Researcher: A tryptophan in a helix is the most distinctive residue of this site on our target, a bacterial BrnT family toxin.

The target sequence is: MNLIYNGFEWDKGNTDKSFLKHGVSCEEAEQIFGLDPFIFEDSKHSTLQEKRFIALGETISAKLLFIAFTLRKNLLRIISARPMSQKERTWHENQRKKESF

The starting antibody Fv is: VH: QVQLQQSGAELARPGASVKLSCKASGYTSTYDDSNWVKQRTGQGLEWIGEIMTLFDVTYYNEKFKGKATLTADKSSSTAYMQLSSLTSEDSAVYFCTRPLDSDTGDDIYFAYWGQGTLVTVSA VL: QAVVTQESALTTSPGETVTLTCRSSTGAITTSDQVNWVQEKPDHLFTGLIGGTSNRLPGVPARFSGSLIGDKAALTITGAQTEDEAIYFCALVEVEYSVFGGGTKLTVL

The predicted pose of the binder on its target:
Amino acid sequence: MNLIYNGFEWDKGNTDKSFLKHGVSCEEAEQIFGLDPFIFEDSKHSTLQEKRFIALGETISAKLLFIAFTLRKNLLRIISARPMSQKERTWHENQRKKESF
Amino acid sequence: QVQLQQSGAELARPGASVKLSCKASGYTSTYDDSNWVKQRTGQGLEWIGEIMTLFDVTYYNEKFKGKATLTADKSSSTAYMQLSSLTSEDSAVYFCTRPLDSDTGDDIYFAYWGQGTLVTVSA
Amino acid sequence: QAVVTQESALTTSPGETVTLTCRSSTGAITTSDQVNWVQEKPDHLFTGLIGGTSNRLPGVPARFSGSLIGDKAALTITGAQTEDEAIYFCALVEVEYSVFGGGTKLTVL
Repeated sequence: MNLIYNGFEWDKGNTDKSFLKHGVSCEEAEQIFGLDPFIFEDSKHSTLQEKRFIALGETISAKLLFIAFTLRKNLLRIISARPMSQKERTWHENQRKKESF
Repeated sequence: QVQLQQSGAELARPGASVKLSCKASGYTSTYDDSNWVKQRTGQGLEWIGEIMTLFDVTYYNEKFKGKATLTADKSSSTAYMQLSSLTSEDSAVYFCTRPLDSDTGDDIYFAYWGQGTLVTVSA
Repeated sequence: QAVVTQESALTTSPGETVTLTCRSSTGAITTSDQVNWVQEKPDHLFTGLIGGTSNRLPGVPARFSGSLIGDKAALTITGAQTEDEAIYFCALVEVEYSVFGGGTKLTVL
């Protein structure tokens, strides 16, 4: 999936949420979008007005993140960011191996 | 609030196939993943497999490869299991079960269970 | 593939503390493993109790707790009640498979 955006949207509603809940900073969460993440549409939580997505990706320091996000006026709004689960990490590692061939 | 509604009892002849369904309601997680479990009368639980719809991946217990086929319909939150080439050994109650409905990424499985579907294979 | 072993049966009395164990054939169960506990009551009524080895699921009474004891996972019922008479399964959850133990029938006299 080719993701097109002009920057990130941060406000009081999402700036500290993932850090307080999961220890993931805004800077860490932004990093994965520049490092070739895997992107999925979350059709279950998408509406006609606002589509939701999931990103699985790696930070510069090799931290593996699961990020729920949406696009608003071509800005990427992170809804939540957390470390990957064990199954997510294994899936991600397997996909990266396939890309290496 | 989460409910897993399974399809009704099946009576089948040896060699036939049956397709069981499991519809989730009240389940809000991005992952629409389902596990299937077999229980023969008076016996323990056997894990059959898991379908992970976000990743488009299906895992099977080796014992059930070729016996069970797991599919899902994302739009209706319904998981399916087809049992093929039925024998008397396939007579059992079959359950679907889902992980905890959470967005925290904890892998907490077998949280919600369907009511079970009785499959009887008669000679 | 792991074989998961549980006590076949245990008997306790109301108000007593009882501990059920769960052992893997592949080695010690550690903090890197994921063990879930499930309760079966009559007429195939399954309820998840514990996930991630120690996390009580919402709505599960506080008398149920999960832990590691030595090389095993454990389910402890502190102050057992007659309604806790049931079969208890542990499950070892791996990435590509899950394995249920044989189940422990708990009798509360």

Modeller: Every structure and outcome here comes from prediction, with nothing measured in an assay. Numbering runs sequentially along each chain. Binder residues carry VH or VL, and all others belong to the target. Each mutant is compared with the parent sequence, the best design so far.

Researcher: With VH Asp32Glu, does the binder hold on any differently?

Modeller: Not really, in the prediction, so the parent stays. The longer CDR-H1 acid keeps the salt bridge to Lys44 and adds packing against it. Either length seems to serve.

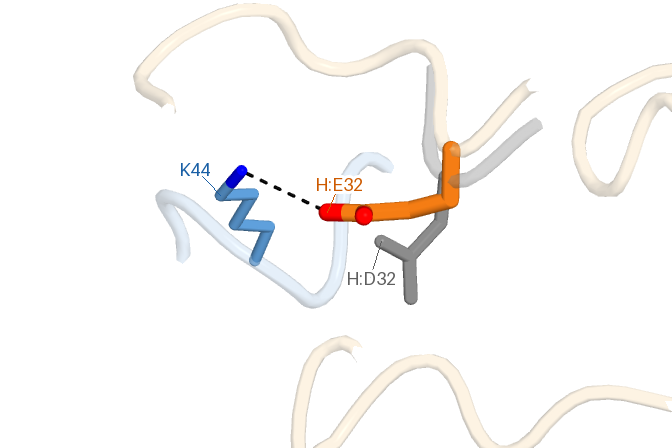
VH Asp32Glu beside Lys44, with the old side chain gray, the new one orange and target residues blue. Each close-up shows one of several predicted models, with close polar atoms joined by dashes; only those that persist from model to model count as bonds in the text.

Researcher: Is binding preserved with VH Thr104Ser and VL Asp33Asn?

Modeller: Preserved and improved, as modelled, and this becomes the parent sequence. VH residue 104 in CDR-H3 only grazes His22 and Arg82 either way, and VL residue 33 has no stable contact. The contacts don't explain the gain.

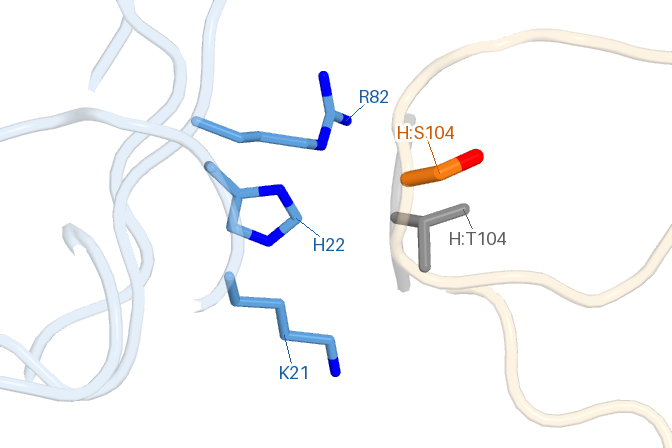
VH Thr104Ser with Lys21, His22 and Arg82.

Researcher: Would VH Leu54Phe make a poorer binder?

Modeller: No, a better one by prediction, and it carries forward. In CDR-H2, leucine packs against Phe40, while phenylalanine also reaches Ile54, taking that contact over from VH Thr30. The ring probably covers these hydrophobic strand residues more fully.

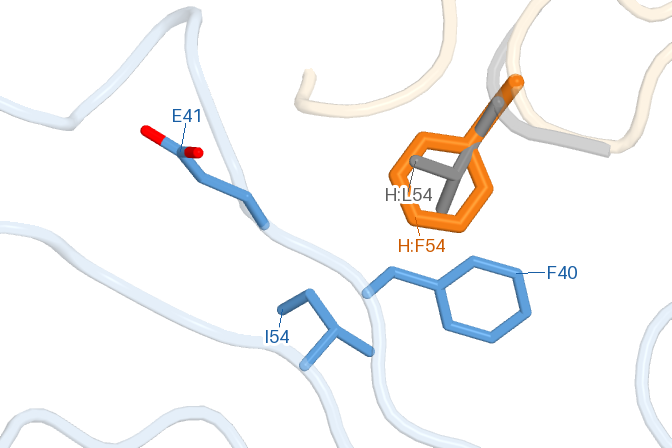
VH Leu54Phe with Phe40, Glu41 and Ile54.

Researcher: Does VH Tyr31Lys weaken binding?

Modeller: No, predicted binding looks unaffected, and the parent stays. Tyrosine packs on Phe66 and Glu88 and hydrogen-bonds to the latter. Lysine gives up the packing and sits near the like-charged Arg82, but its salt bridge to Glu88 may compensate.

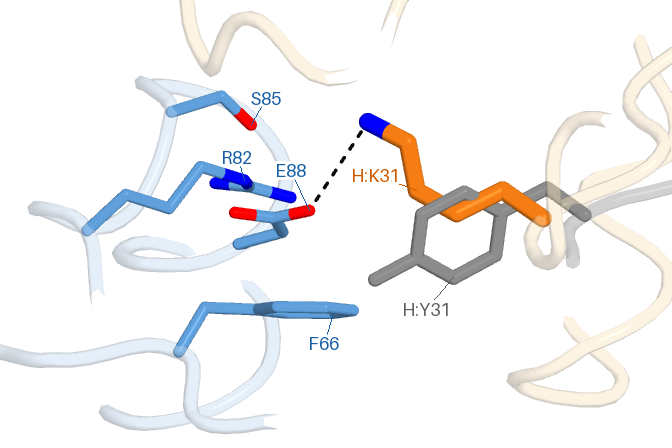
VH Tyr31Lys with Phe66, Arg82 and Glu88.

Researcher: Do VH Thr28Trp and VH Asp103Ser lose or gain affinity?

Modeller: They lose a great deal of predicted affinity. VH Trp28 lies against Lys44, but the backbone hydrogen bonds from VH residues 27 to 29 to Lys44 and His45 vanish, as does VH Thr30's bond to Asp42. VH Ser103 also loses the backbone bond to Arg82. Bulk may unseat CDR-H1, though either swap could be responsible.

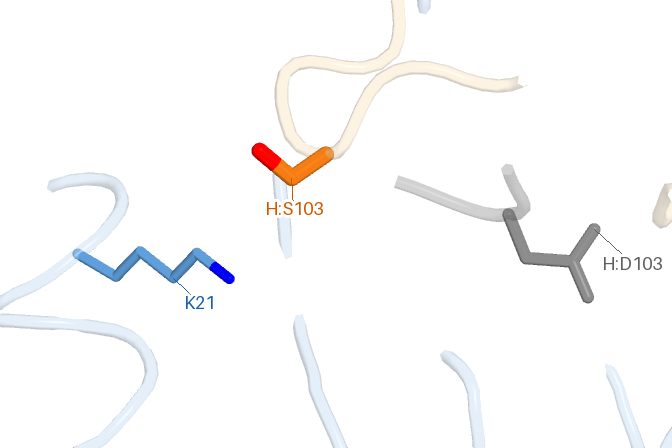
VH Asp103Ser near Lys21, with the old binder laid onto the new pose.

Researcher: Evaluate VH Thr30Asp, Phe54Leu, Phe55Trp and Ser104Trp together: better, worse or equivalent?

Modeller: Far worse, by prediction. The mutant has no reliable placement, so its contacts can't be read. In the parent, VH Thr30 bonds to Asp42 and His45, and VH Phe55 packs among Phe40, Leu56, Glu88 and Trp91. An acid facing Asp42 could repel, and the tryptophans could crowd.

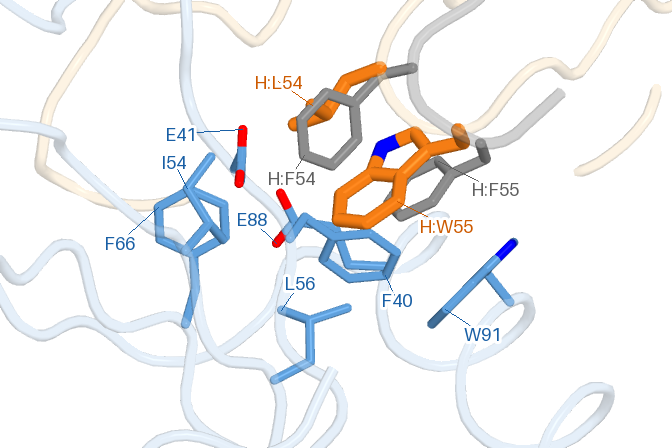
VH Phe55Trp and Phe54Leu with Phe40, Ile54, Leu56 and Trp91.

Researcher: Does VH Gly105Phe change the binder's hold?

Modeller: Yes, the modelled hold is much weaker. Glycine brushes Arg82 and Ser85, whereas phenylalanine packs on Arg82. That contact doesn't explain the loss; perhaps CDR-H3 needs glycine's flexibility or small size.

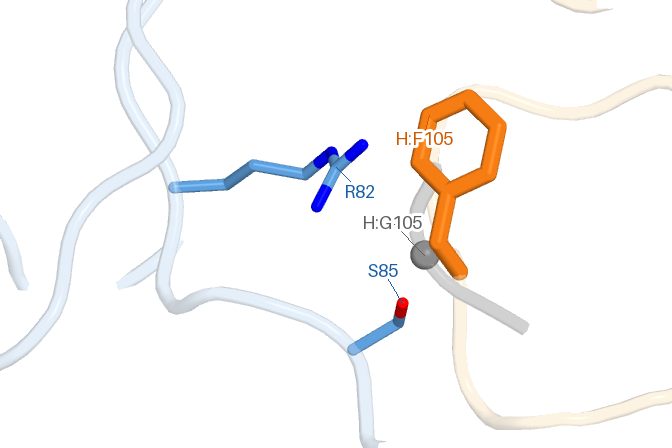
VH Gly105Phe with Arg82 and Ser85.

Researcher: Is binding preserved with VH Thr28Val, Ser29Val, Glu50Arg and Phe55Tyr?

Modeller: No, predicted binding is reduced. With the valines, CDR-H1 loses its backbone bonds to Lys44 and His45. VH Arg50 forfeits the salt bridge to Lys87, although VH Asp33 forms one, and VH Tyr55 no longer packs on Glu88. No single swap can be blamed.

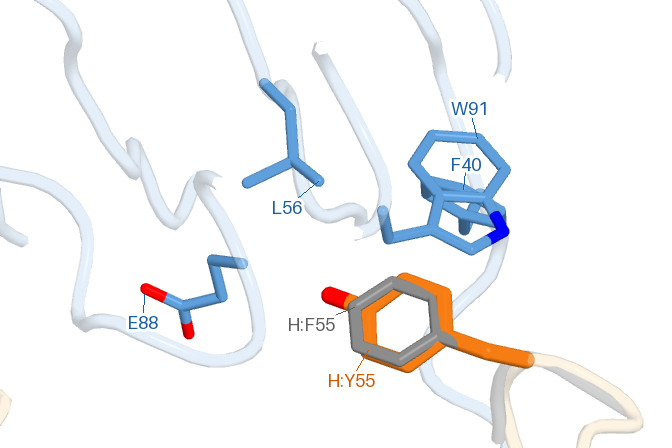
VH Phe55Tyr with Phe40, Leu56, Glu88 and Trp91.

Researcher: Suppose VH Tyr31Phe and VH Asp103Thr are present. Is the binder poorer?

Modeller: Yes, it is predicted to be. VH Phe31 keeps Phe66 but loses Glu88, having no hydroxyl to offer. VH Thr103 retains the backbone bond to Arg82 and adds a hydrogen bond to Lys21. That makes the Glu88 contact the likelier cause, though it isn't isolated.

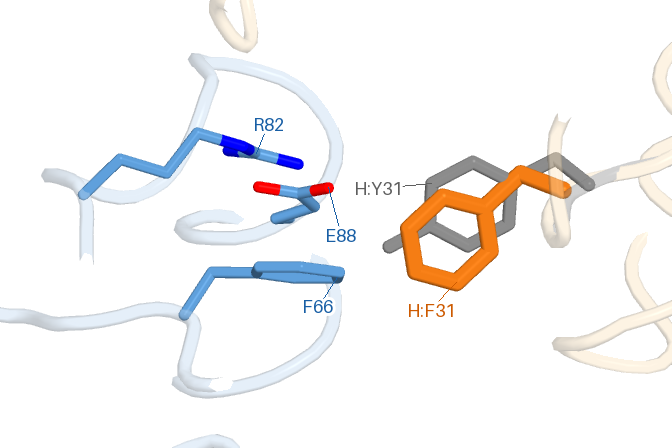
VH Tyr31Phe with Phe66, Arg82 and Glu88.

Researcher: Do VH Ser102Pro and VL Glu96Tyr weaken binding?

Modeller: They do in the model. Neither original residue has a lasting contact. VL Tyr96 in CDR-L3 now packs on Thr90 and bonds to Asn94, while VH Pro102 skims Arg82. However, VH Asp103 trades its backbone bond to Arg82 for a salt bridge, VH Tyr31 leaves Phe66, and VL Val95 leaves Gln86. The rearrangement may cost more than it adds.

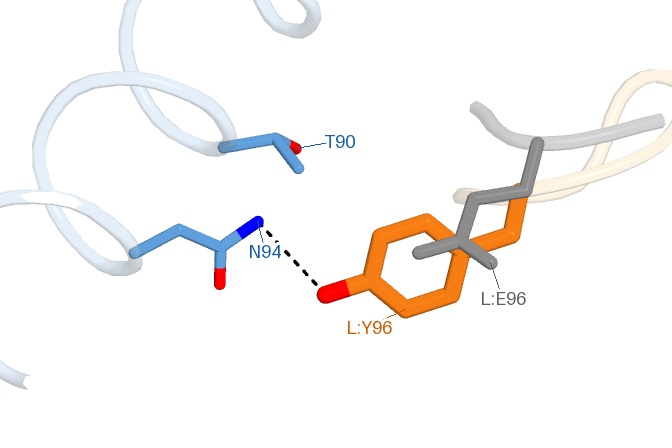
VL Glu96Tyr with Thr90 and Asn94.

Researcher: Does VH Tyr109Phe gain or lose affinity?

Modeller: It loses predicted affinity. Both rings pack against Lys87 from CDR-H3, so the contacts leave this unexplained. The position may prefer a side chain with a polar end.

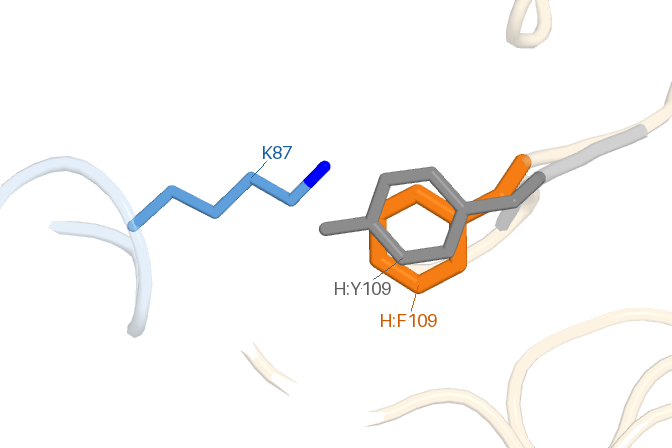
VH Tyr109Phe beside Lys87.

Researcher: How do VH Phe54Leu and VH Phe55Tyr compare with the parent?

Modeller: The model rates them far worse. VH Leu54 no longer packs on Phe40 or Ile54. VH Tyr55 keeps its packing and bonds to Glu88, but VH Tyr31 loses Phe66 and VH Asp32 loses Lys44. Undoing the earlier gain at VH position 54 probably contributes.

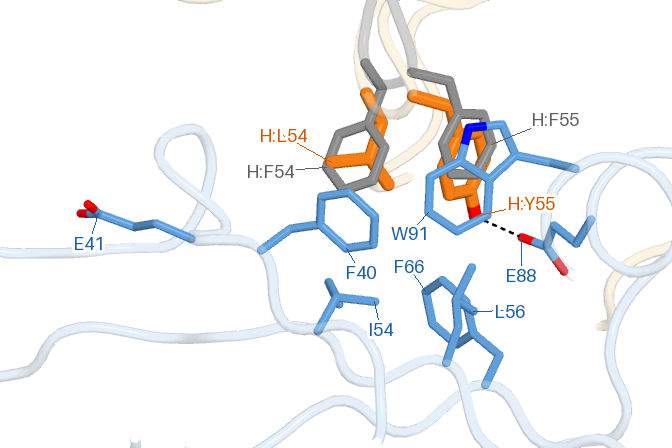
VH Phe55Tyr and Phe54Leu with Phe40, Ile54, Glu88 and Trp91.

Researcher: With VH Ser29Thr, Phe55Leu and Val57Arg, plus VL Glu94Phe, does the hold differ?

Modeller: Yes, it is expected to be much weaker. VH Leu55 keeps only Trp91, adding a backbone bond to it, and VH Arg57 packs there too. VL Phe94 makes only glancing contact. VH residues 27 and 29 lose their backbone bonds to Lys44, again suggesting a disturbed CDR-H1.

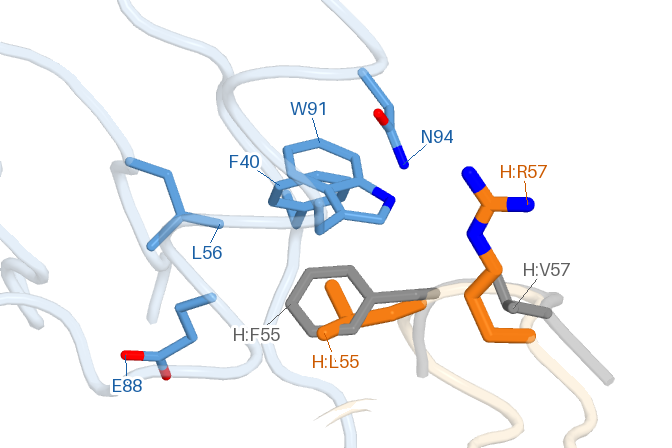
VH Phe55Leu and Val57Arg with Phe40, Leu56 and Trp91.

Researcher: Does VH Tyr31Trp preserve binding?

Modeller: No, computed binding falls. Tryptophan keeps Phe66 and the hydrogen bond to Glu88, and reaches Ile54, but VH Phe54 loses that same contact. The two rings seem to compete for space.

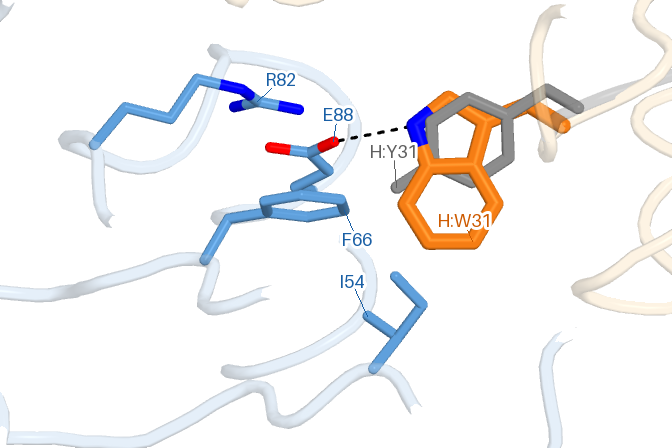
VH Tyr31Trp with Ile54, Phe66 and Glu88.

Researcher: Would VH Phe55Leu, Ile108Arg and Tyr109Arg, with VL Glu94Tyr, make a poorer binder?

Modeller: No, a better one in the prediction, and it becomes the parent sequence. VH Leu55 gives up Leu56 and Glu88 but packs on Phe40 and Trp91, with a backbone bond to Trp91. VH Arg108 and VL Tyr94 make no consistent contact. VH Arg109 brings a like charge near Lys87, yet that lysine gains a salt bridge from VH Asp33 and packing from VL Val95. The credit can't be divided, and VH Leu55 also appears in a mutant that fares much worse.

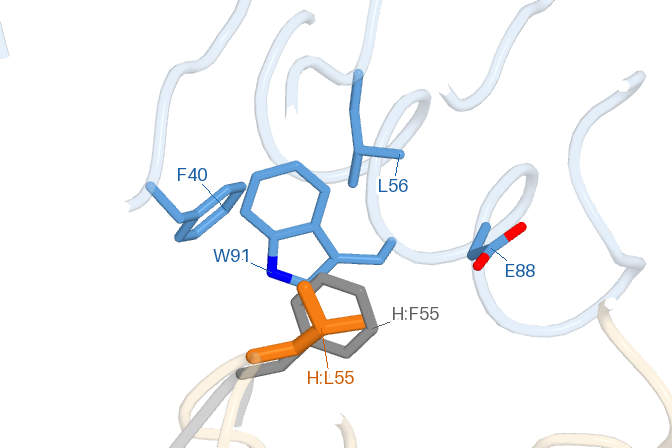
VH Phe55Leu with Phe40, Leu56, Glu88 and Trp91.

Researcher: Do VH Asp32Trp, Leu55Tyr, Tyr59Phe and Asp107Tyr weaken binding?

Modeller: Yes, greatly, as modelled, and no trustworthy pose emerges. The swaps remove the acids that pair with Lys44 and Lys87, VH Asp32 and VH Asp107. That is a plausible cause, but the other two swaps may matter.

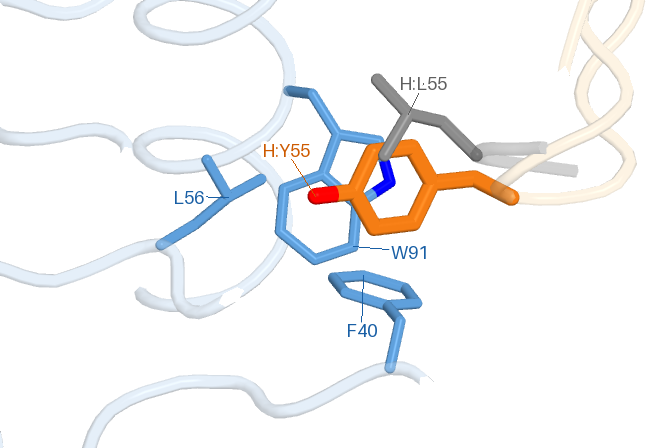
VH Leu55Tyr with Phe40, Leu56 and Trp91, the mutant laid onto the earlier design's pose.

Researcher: Is affinity lost or gained with VH Thr30Asn?

Modeller: Predicted affinity drops sharply. Threonine hydrogen-bonds to Asp42 and His45 and packs against Asp42, whereas asparagine keeps only the bond to Asp42. A compact side chain with both hydroxyl and methyl appears to fit this spot closely.

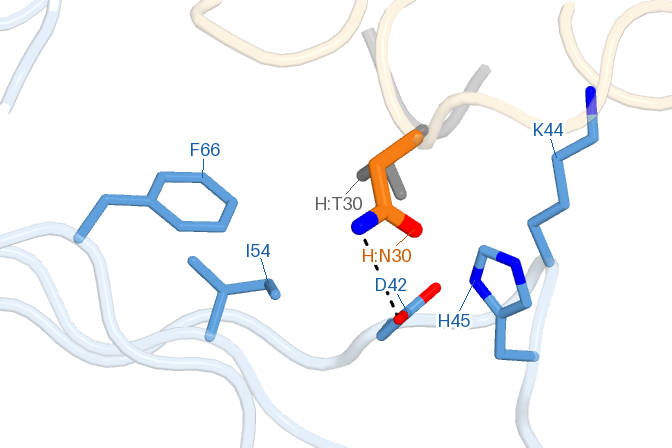
VH Thr30Asn with Asp42, Lys44 and His45.

Researcher: Are VH Tyr27Ile and VH Leu55His together better, worse or equivalent?

Modeller: Worse, by prediction. VH residues 27 and 29 lose their backbone bonds to Lys44. The more polar VH His55 still packs on Trp91, but loses Phe40 and the backbone bond. Either change could account for it.

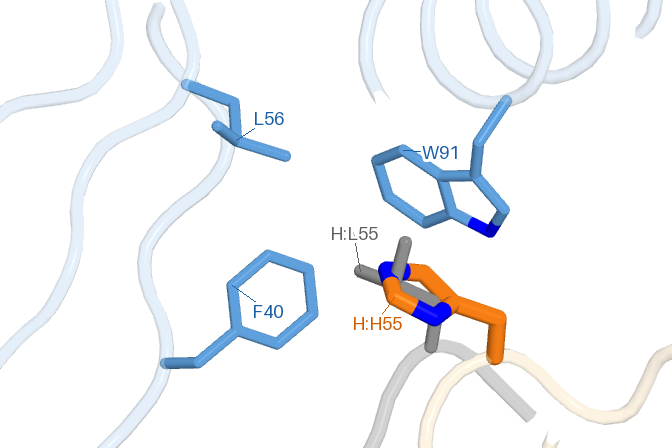
VH Leu55His with Phe40, Leu56 and Trp91.

Researcher: Which design is best overall?

Modeller: The one with VH Leu54Phe, Phe55Leu, Thr104Ser, Ile108Arg and Tyr109Arg, plus VL Asp33Asn and Glu94Tyr. It is predicted to bind far better than the start, with a confidently modelled interface.

Its sequence is: VH: QVQLQQSGAELARPGASVKLSCKASGYTSTYDDSNWVKQRTGQGLEWIGEIMTFLDVTYYNEKFKGKATLTADKSSSTAYMQLSSLTSEDSAVYFCTRPLDSDSGDDRRFAYWGQGTLVTVSA VL: QAVVTQESALTTSPGETVTLTCRSSTGAITTSNQVNWVQEKPDHLFTGLIGGTSNRLPGVPARFSGSLIGDKAALTITGAQTEDEAIYFCALVYVEYSVFGGGTKLTVL

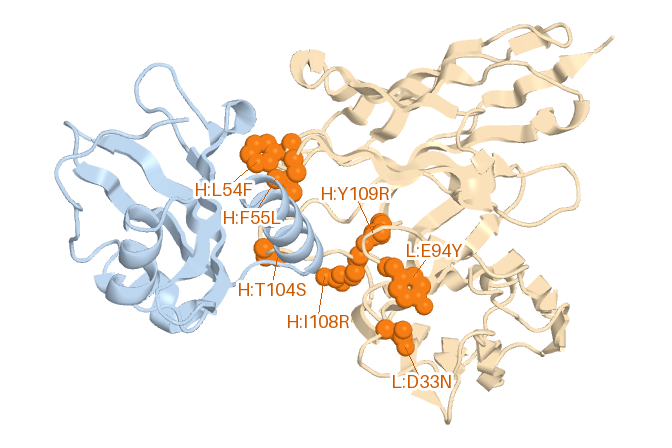
The whole final complex, with the target pale blue, the binder pale orange and side chains that differ from the start as orange spheres.

Researcher: What does this target want from a binder?

Modeller: The predictions favor a CDR-H1 whose backbone at VH 27 to 29 bonds to Lys44 and His45, with threonine at VH 30 against Asp42. At VH 31 they favor tyrosine or lysine, which can engage Glu88 without tryptophan's bulk.

The hydrophobic patch of Phe40, Ile54 and Trp91 suits phenylalanine at VH 54 and a nonpolar neighbor at VH 55, leucine in the best design. The target's lysines meet acids: either kind at VH 32 for Lys44, and VH Asp33, Glu50 and Asp107 for Lys87. VL Val95 packs on that same helix, and the backbone of VH Asp103 holds Arg82.

The predictions argue against asparagine at VH 30, tryptophan at VH 31 and phenylalanine at VH 105 or 109. Less directly, they argue against altering VH 27 to 29 or removing the acids facing the lysines. A new contact often fails to help when established ones are displaced.